User: How does this antibody Fv sit on its target, an antitoxin from Bacteroidota?

Starting design: VH: QVQLVQSGAEVKKPGASVKVSCKASGYSLLFAFLNWVRQATGQGLEWMGWMVRFFGVAGYAQKFQGRVTMTRNTSISTAYMELSSLRSEDTAVYYCARLRHARDPGGGIYYDVWGQGTTVTVSS VL: QSVLTQPPSVSAAPGQKVTISCSGSSSNIGSNAVYWYQQLPGTAPKLLIYSNDQRPSGIPDRFSGSKSGTSATLGITGLQTGDEADYYCGTTGSPDSVDQVFGGGTKLTVL

Target: MQVTTYTSFRQKLKSYLDKVRNNHTPLYVTSANGEDVVVLSKSDYESMEETFYLLKSPANASRLLQGIEAYEKGLGKERRLIEE

Backbone model:
């Protein structure tokens, strides 16, 4: 997860946008007023829409909701993969 | 262009586990519907399961339930399929493939990109 | 025992045409779109047809697909020796899931 402030994002706009496009990693832009935004590449956004459509079945939706609930309870760091 | 690159061939003994990697190049697997499909020599294609990396959800074919685990590396665009308690019948080429949905009405599900395949040989 | 039934082999001479059938059930082919793959020896499958009858870019129009009821058909006209391969149909296994099922494959020989 990549996070920046509004001021830093504005000052380094091209660099951040290039990272989002090239690294395919969501960028979170925070501000003092709490009106945060998420920046995604267009390809990642379209992929997310397609995947939500595929997950609409009752069985898959239940799995998705269980994953979201675990994350919201602060269990998001229970990822099982080795980070490099 | 979009490529899925898989780890190299493996030779394993019965009872061991194998972990096959799949990495996207020029494309993100972050939100993608990634599938694993295998093919024994001279046999047809066999669906093993799907995963979505960002949401940490997976669905496994009943035949592999309890032996297969699909995992991810959140630092790089790499997904993994691990098959445990290997038997000689698990000797196959293992593919990762990106599942798509055609956007037109009545459009279907299909795989648009396949990895090159990973040969796993299970022998005594 | 593949879920979808295909003939094990078909053959025809260069320039001829063939069809390859794929038979399923109301829960799979009857409810979902069918795709077809070509697999040349030693390679990963290559998409020929999706959404029953659509060709992806780069697939010539001598490859065609159709679906009727619980059956689907791949048609190949103007056969070439390079078409010698295994052909697989597939689809989603039920209307309520994204689980995939495949046919057993058809070996095409071009004589």
């Amino acid at each position: 997860m990549q996070v920046t402030t509004y001021t830093s994002f504005r000052q380094k706009l091209k660099s951040y946008l290039d990272k989002v496009r090239n690294n395919h990693t969501p960028l979170y832009v925070t501000s003092a007023n709490g009106e945060d935004v998420v920046v995604l590449s267009k390809s990642d956004y379209e992929s997310m829409e397609e995947t939500f459509y595929l997950l609409k079945s009752p069985a898959n939706a239940s799995r998705l909701l269980q994953g979201i609930e675990a994350y919201e309870k602060g269990l998001g760091k229970e990822r099982r993969l080795i980070e490099e | 262009q979009v490529q899925l690159v898989q780890s190299g061939a493996e030779v394993k003994k019965p009872g061991a586990s194998v972990k096959v990697s799949c990495k996207a190049s020029g494309y993100s697997l972050l939100f993608a519907f990634l599938n694993w499909v295998r093919q024994a020599t001279g046999q047809g294609l066999e669906w093993m399961g799907w995963m979505v990396r960002f949401f940490g959800v997976a669905g496994y074919a009943q035949k592999f339930q309890g032996r297969v685990t699909m995992t991810r590396n959140t630092s790089i665009s790499t997904a993994y399929m691990e098959l445990s308690s290997l038997r000689s019948e698990d000797t196959a080429v293992y593919y990762c493939a990106r599942l798509r949905h055609a956007r037109d009405p009545g459009g279907g599900i299909y795989y648009d990109v396949w990895g090159q395949g990973t040969t796993v040989t299970v022998s005594s | 025992q593949s879920v979808l039934t295909q003939p094990p082999s078909v053959s025809a001479a260069p320039g001829q045409k063939v069809t390859i059938s794929c038979s399923g059930s109301s829960s799979n082919i009857g409810s979902n779109a069918v795709y077809w793959y070509q697999q040349l020896p030693g390679t990963a499958p290559k998409l020929l047809i999706y959404s029953n009858d659509q060709r992806p870019s780069g697939i010539p129009d001598r490859f065609s697909g159709s679906k009727s009821g619980t059956s689907a058909t791949l048609g190949i006209t103007g056969l070439q020796t390079g078409d010698e391969a295994d052909y697989y149909c597939g689809t989603t296994g039920s209307p309520d899931s994204v689980d995939q099922v495949f046919g057993g494959g058809t070996k095409l020989t071009v004589l």

Advisor: Heavy-chain F31, F33, W50 and F55 lie along the target's mostly helical stretch from D44 to L64. Heavy-chain R100 forms a salt bridge with target E50, while the light chain reaches target L54 and S57. Numbering is sequential along each chain. All structures and outcomes here are computed, not measured.

User: Heavy-chain F31 rests against target D44, S47 and M48, and heavy-chain G59 grazes target R63. Is a mutant with F to N at position 31 and G to P at 59 predicted to bind more strongly or more weakly?

Advisor: More weakly, with no reliable pose. Lost aromatic packing or a proline-constrained backbone could be responsible.

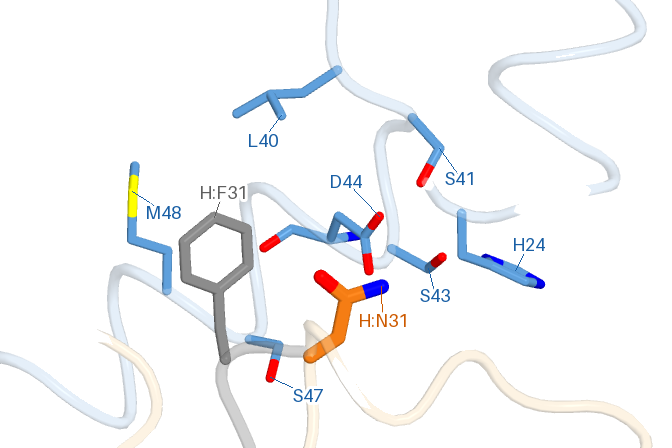
Heavy-chain F to N at 31 is overlaid on the baseline pose, old side chain gray, new orange, and target residues including D44, S47 and M48 blue. Here and below, any dashes link polar atoms that lie close in one sampled model; the text goes by what most predictions agree on, which may be fewer bonds.

User: Heavy-chain L29 has no stable target contact. Is L to S at position 29 favourable or unfavourable?

Advisor: Neither; it is predicted to be about neutral. Serine makes no stable contact either, though the pose shifts and heavy-chain W50 leaves target L55. The start remains the baseline.

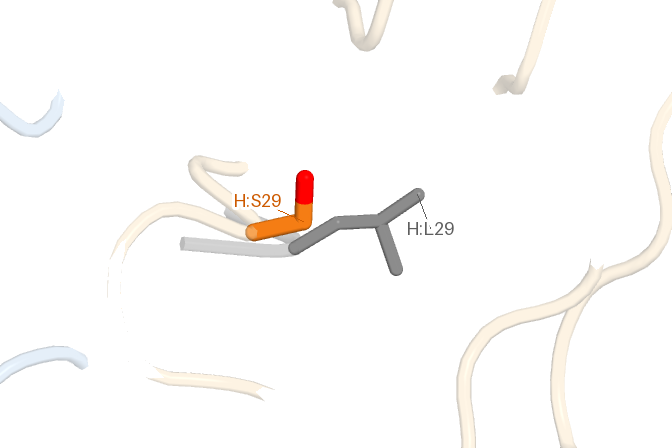
Heavy-chain L to S at 29 is shown with no target residue nearby.

User: Heavy-chain A32 skims target S47 and T51; heavy-chain H101 meets target E50, Y53 and L54. What do A to Y at position 32 and H to Q at 101 do?

Advisor: They weaken predicted binding and leave the pose uncertain. Tyrosine may crowd the helix, or glutamine may pack less well.

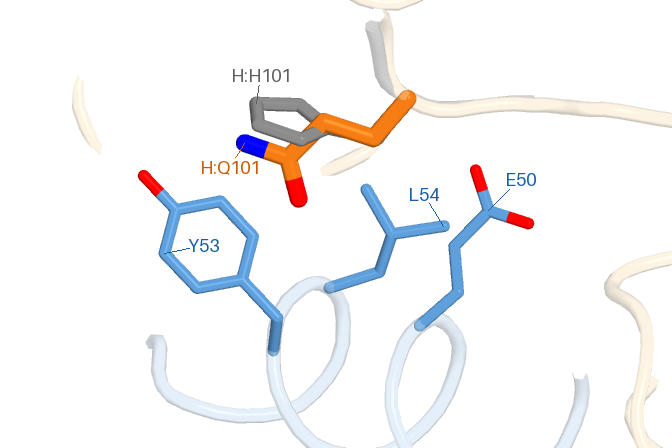
Heavy-chain H to Q at 101 is overlaid on the baseline pose near target E50, Y53 and L54.

User: Heavy-chain F33 touches target L54 and L55; heavy-chain W50 touches target L55, N60 and R63. Do F to H at position 33 and W to Y at 50 raise, lower or preserve binding?

Advisor: They lower predicted binding. No dependable pose emerges, but both may reduce hydrophobic cover over target L55.

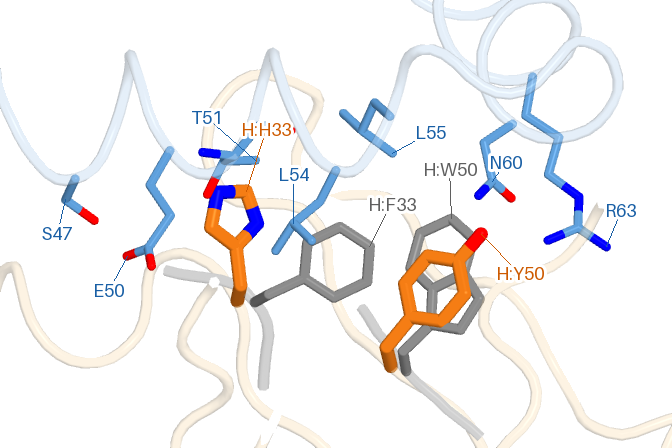
Heavy-chain F to H at 33 and W to Y at 50 are overlaid on the baseline pose near target L54, L55 and R63.

User: Does pairing that heavy-chain F to H at position 33 with R to T at 100, replacing target E50's partner, give a stronger or weaker binder?

Advisor: A weaker one is predicted, its placement unclear. Threonine cannot form the salt bridge, though either mutation could be at fault.

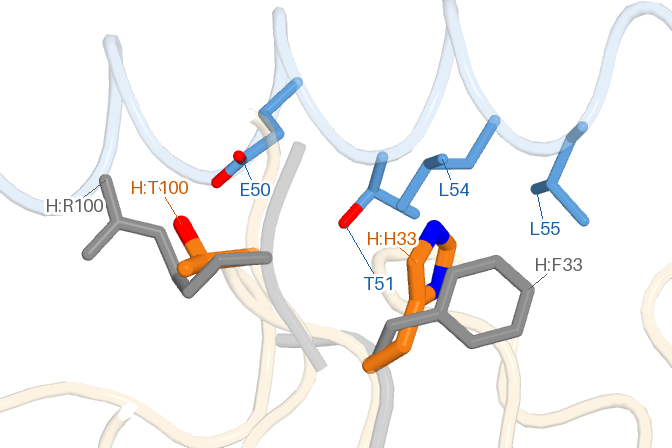
Heavy-chain F to H at 33 and R to T at 100 are overlaid on the baseline pose near target E50 and L54.

User: Are heavy-chain F to D at position 31, against target D44, and H to W at 101, against target Y53, favourable or unfavourable?

Advisor: Unfavourable in the prediction, with no settled pose. Aspartate may repel target D44, and tryptophan may be too bulky.

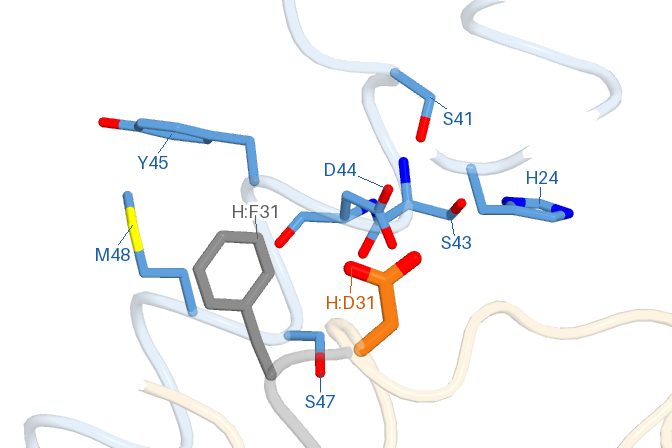
Heavy-chain F to D at 31 is overlaid on the baseline pose near target D44, S47 and M48.

User: What do heavy-chain L to S at position 29 and A to M at 32 do, where the old residues make little or no contact?

Advisor: They strengthen predicted binding and become the baseline. The pose shifts: heavy-chain Y27 and the L30 backbone gain hydrogen bonds to target S43 and D44 respectively, while some packing elsewhere disappears. Serine alone is neutral, so methionine seems to matter, perhaps by reshaping the loop, since it has no stable target contact.

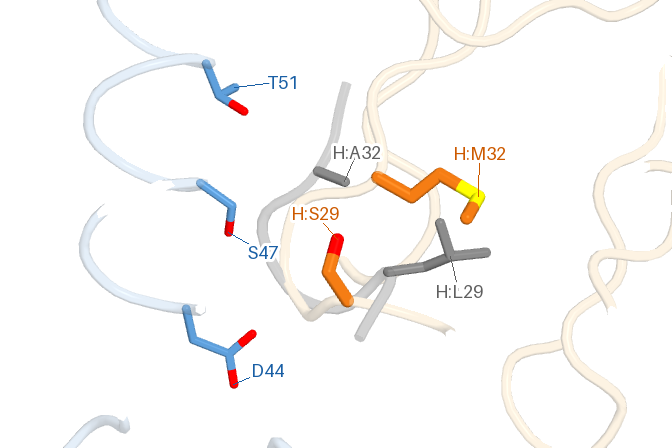
Heavy-chain L to S at 29 and A to M at 32 appear with target D44, S47 and T51.

User: Heavy-chain F55 now leans on target I68 and Y71. Does F to R at position 55 raise, lower or preserve binding?

Advisor: It lowers predicted binding sharply, leaving no reliable pose. This hydrophobic patch probably accommodates a charge poorly.

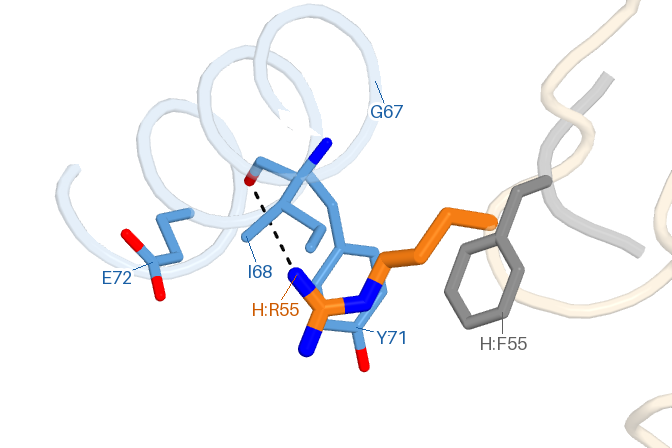
Heavy-chain F to R at 55 appears with target I68 and Y71.

User: Heavy-chain L30 contacts target P26 and D44; light-chain S97 brushes target L54. Is binding stronger or weaker with L to F at position 30 and S to T at 97?

Advisor: Far weaker, as modelled, and the pose is unresolved. The ring may crowd its site, but the mutations cannot be separated.

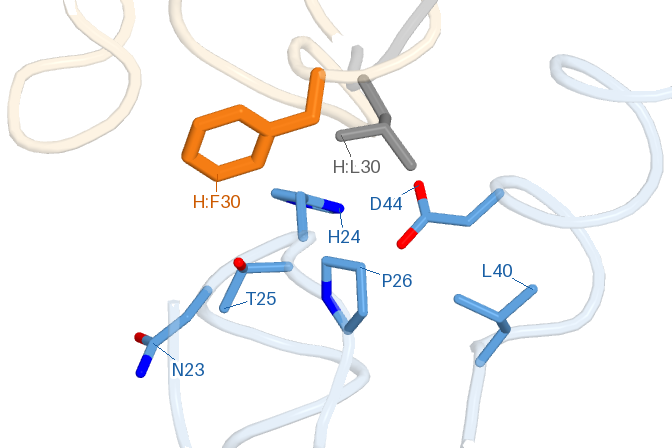
Heavy-chain L to F at 30 appears with target P26 and D44.

User: Heavy-chain S29 grazes target D44 and S47; heavy-chain F33 covers target T51, L54 and L55. Are S to T at position 29 and F to Y at 33 favourable or unfavourable?

Advisor: The prediction is strongly unfavourable, without a trustworthy pose. Burying a hydroxyl among leucines may be costly, or threonine may disturb the loop.

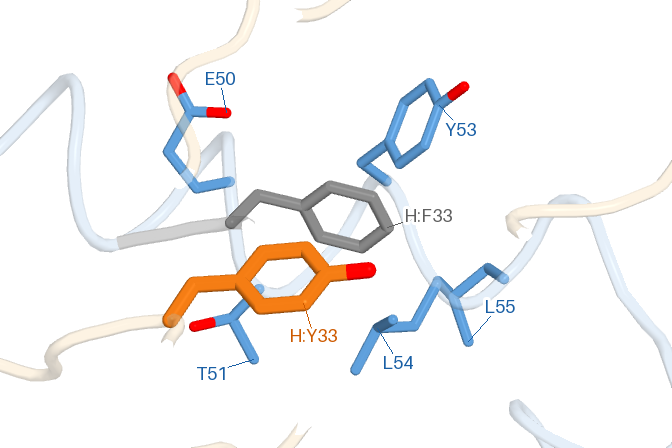
Heavy-chain F to Y at 33 appears with target T51, L54 and L55.

User: Heavy-chain R100 still pairs with target E50. What does R to I at position 100 do?

Advisor: It greatly weakens predicted binding. The pose is uncertain, but this single mutation suggests the salt bridge matters.

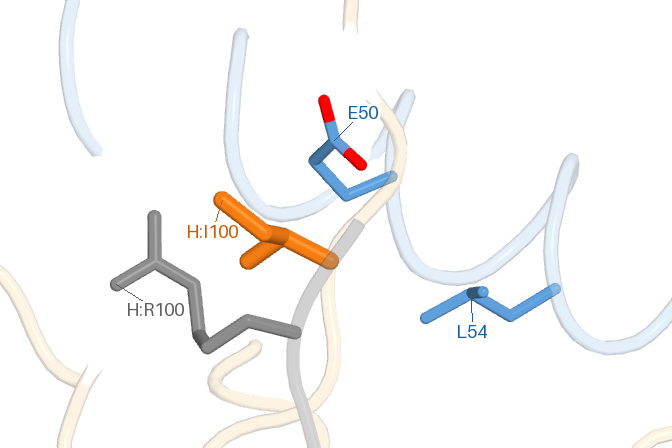
Heavy-chain R to I at 100 appears with target E50 and L54.

User: Heavy-chain H101 touches target E50 and Y53; heavy-chain I109 touches target Y53 and L54. Do H to R at position 101 and I to P at 109 raise, lower or preserve binding?

Advisor: They raise predicted binding, and both join the baseline. Arginine keeps histidine's contacts, including a backbone hydrogen bond to target E50; proline retains only target L54. Positive charge near the glutamate or a stiffer loop could help.

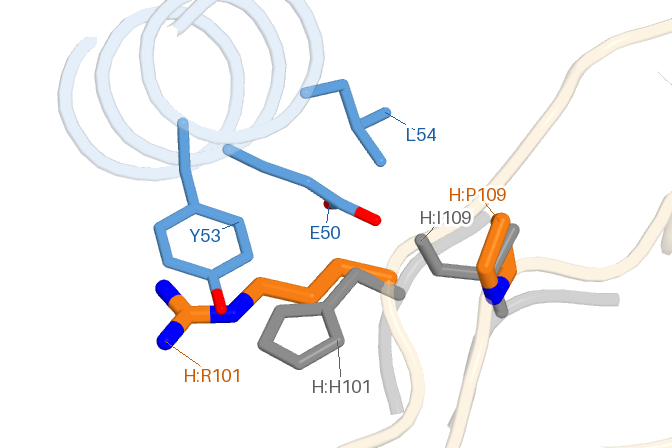
Heavy-chain H to R at 101 and I to P at 109 appear with target E50, Y53 and L54.

User: Heavy-chain M32 now just reaches target T51. Does M to A at position 32 give a stronger or weaker binder?

Advisor: A weaker one is predicted. Alanine's backbone hydrogen-bonds to target S47, but heavy-chain S29 loses a hydrogen bond to target D44, and heavy-chain F55 leaves target Y71. Methionine stays, apparently helping indirectly.

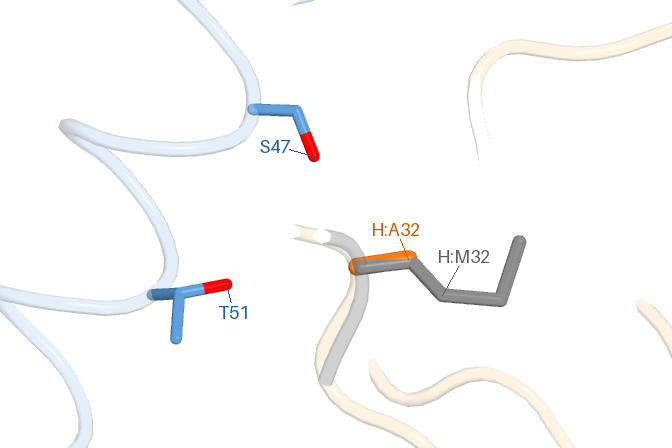
Heavy-chain M to A at 32 appears with target S47 and T51.

User: Heavy-chain F54 spans target P26 and Y71; heavy-chain F55 meets target F52, I68 and Y71. Is F to L at both positions favourable or unfavourable?

Advisor: Strongly unfavourable, as computed. The leucines keep the other contacts but lose target P26 and F52, suggesting that this patch needs at least one ring's reach.

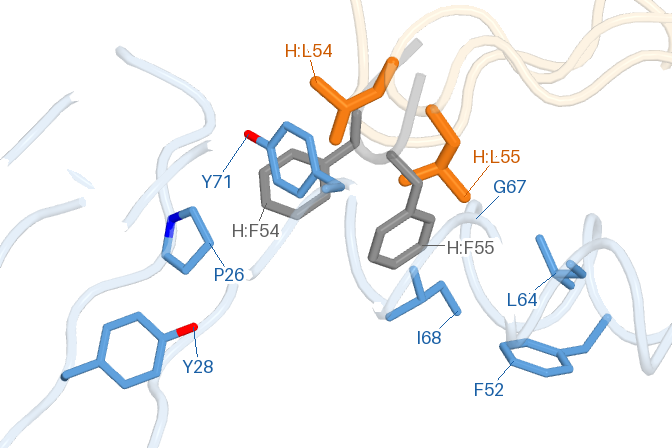
Heavy-chain F to L at 54 and 55 appears with target P26, F52, I68 and Y71.

User: What does heavy-chain F to L at position 33 do, where the ring covers target T51, L54 and L55?

Advisor: It strengthens predicted binding and enters the baseline. Leucine keeps all three contacts and a backbone hydrogen bond to target T51, while heavy-chain W50 gains a hydrogen bond to target N60. A smaller, still nonpolar side chain may fit better.

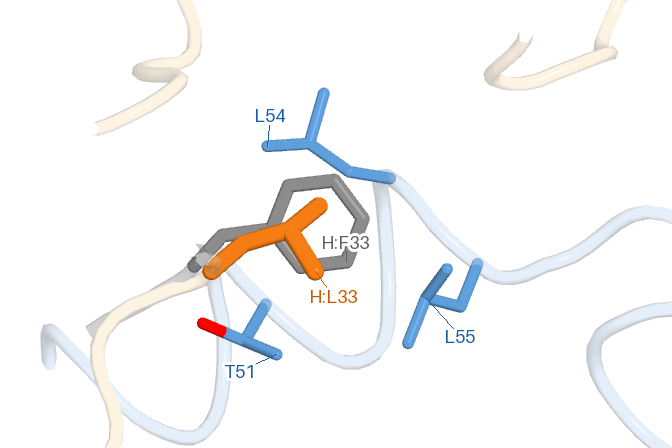
Heavy-chain F to L at 33 appears with target T51, L54 and L55.

User: Heavy-chain Y27 touches target S43; heavy-chain R101 touches target E50, Y53 and L54. Do Y to S at position 27 and R to L at 101 raise, lower or preserve binding?

Advisor: They lower predicted binding greatly. Serine makes no stable contact, and leucine loses target L54 and brings no charge to E50. Either could explain the drop.

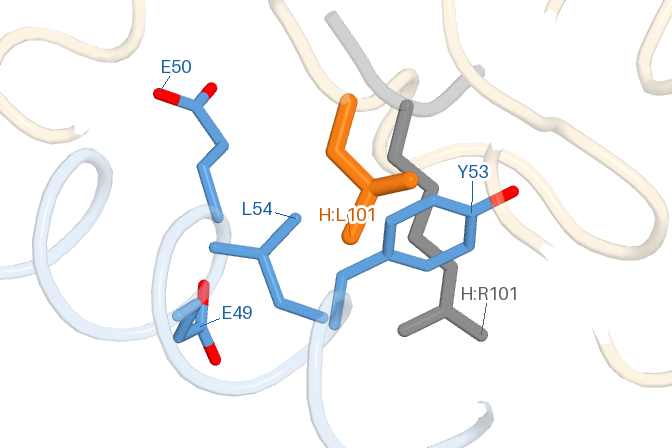
Heavy-chain R to L at 101 appears with target E50, Y53 and L54.

User: Which design is best overall?

Advisor: The one carrying heavy-chain S29, M32, L33, R101 and P109. It is predicted to bind far better than the start, with moderate confidence in its interface.

Its sequence: VH: QVQLVQSGAEVKKPGASVKVSCKASGYSSLFMLLNWVRQATGQGLEWMGWMVRFFGVAGYAQKFQGRVTMTRNTSISTAYMELSSLRSEDTAVYYCARLRRARDPGGGPYYDVWGQGTTVTVSS VL: QSVLTQPPSVSAAPGQKVTISCSGSSSNIGSNAVYWYQQLPGTAPKLLIYSNDQRPSGIPDRFSGSKSGTSATLGITGLQTGDEADYYCGTTGSPDSVDQVFGGGTKLTVL

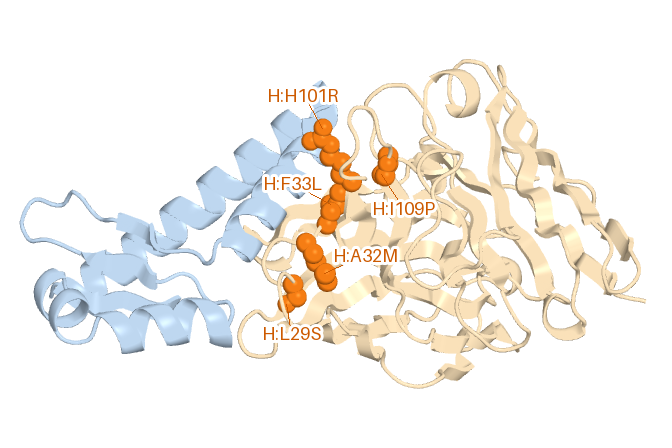
The final complex shows the target pale blue, the binder pale orange, and side chains differing from the start as orange spheres.

User: What does this target want from a binder?

Advisor: The predictions favour hydrophobic cover along its helices: heavy-chain F31 on target M48, compact heavy-chain L33 on target L54 and L55, heavy-chain W50 by target N60 and R63, and the heavy-chain F54 and F55 rings around target Y71. They also favour heavy-chain R100 against target E50 and heavy-chain M32, probably as loop support. Heavy-chain R101 and P109 help as a pair.

On the heavy chain, they argue against arginine at 55 and against removing the charge at 100. Polar replacements at 31 or 33, extra bulk at 30 and a small residue at 27 also look risky, though that evidence comes only from paired mutations.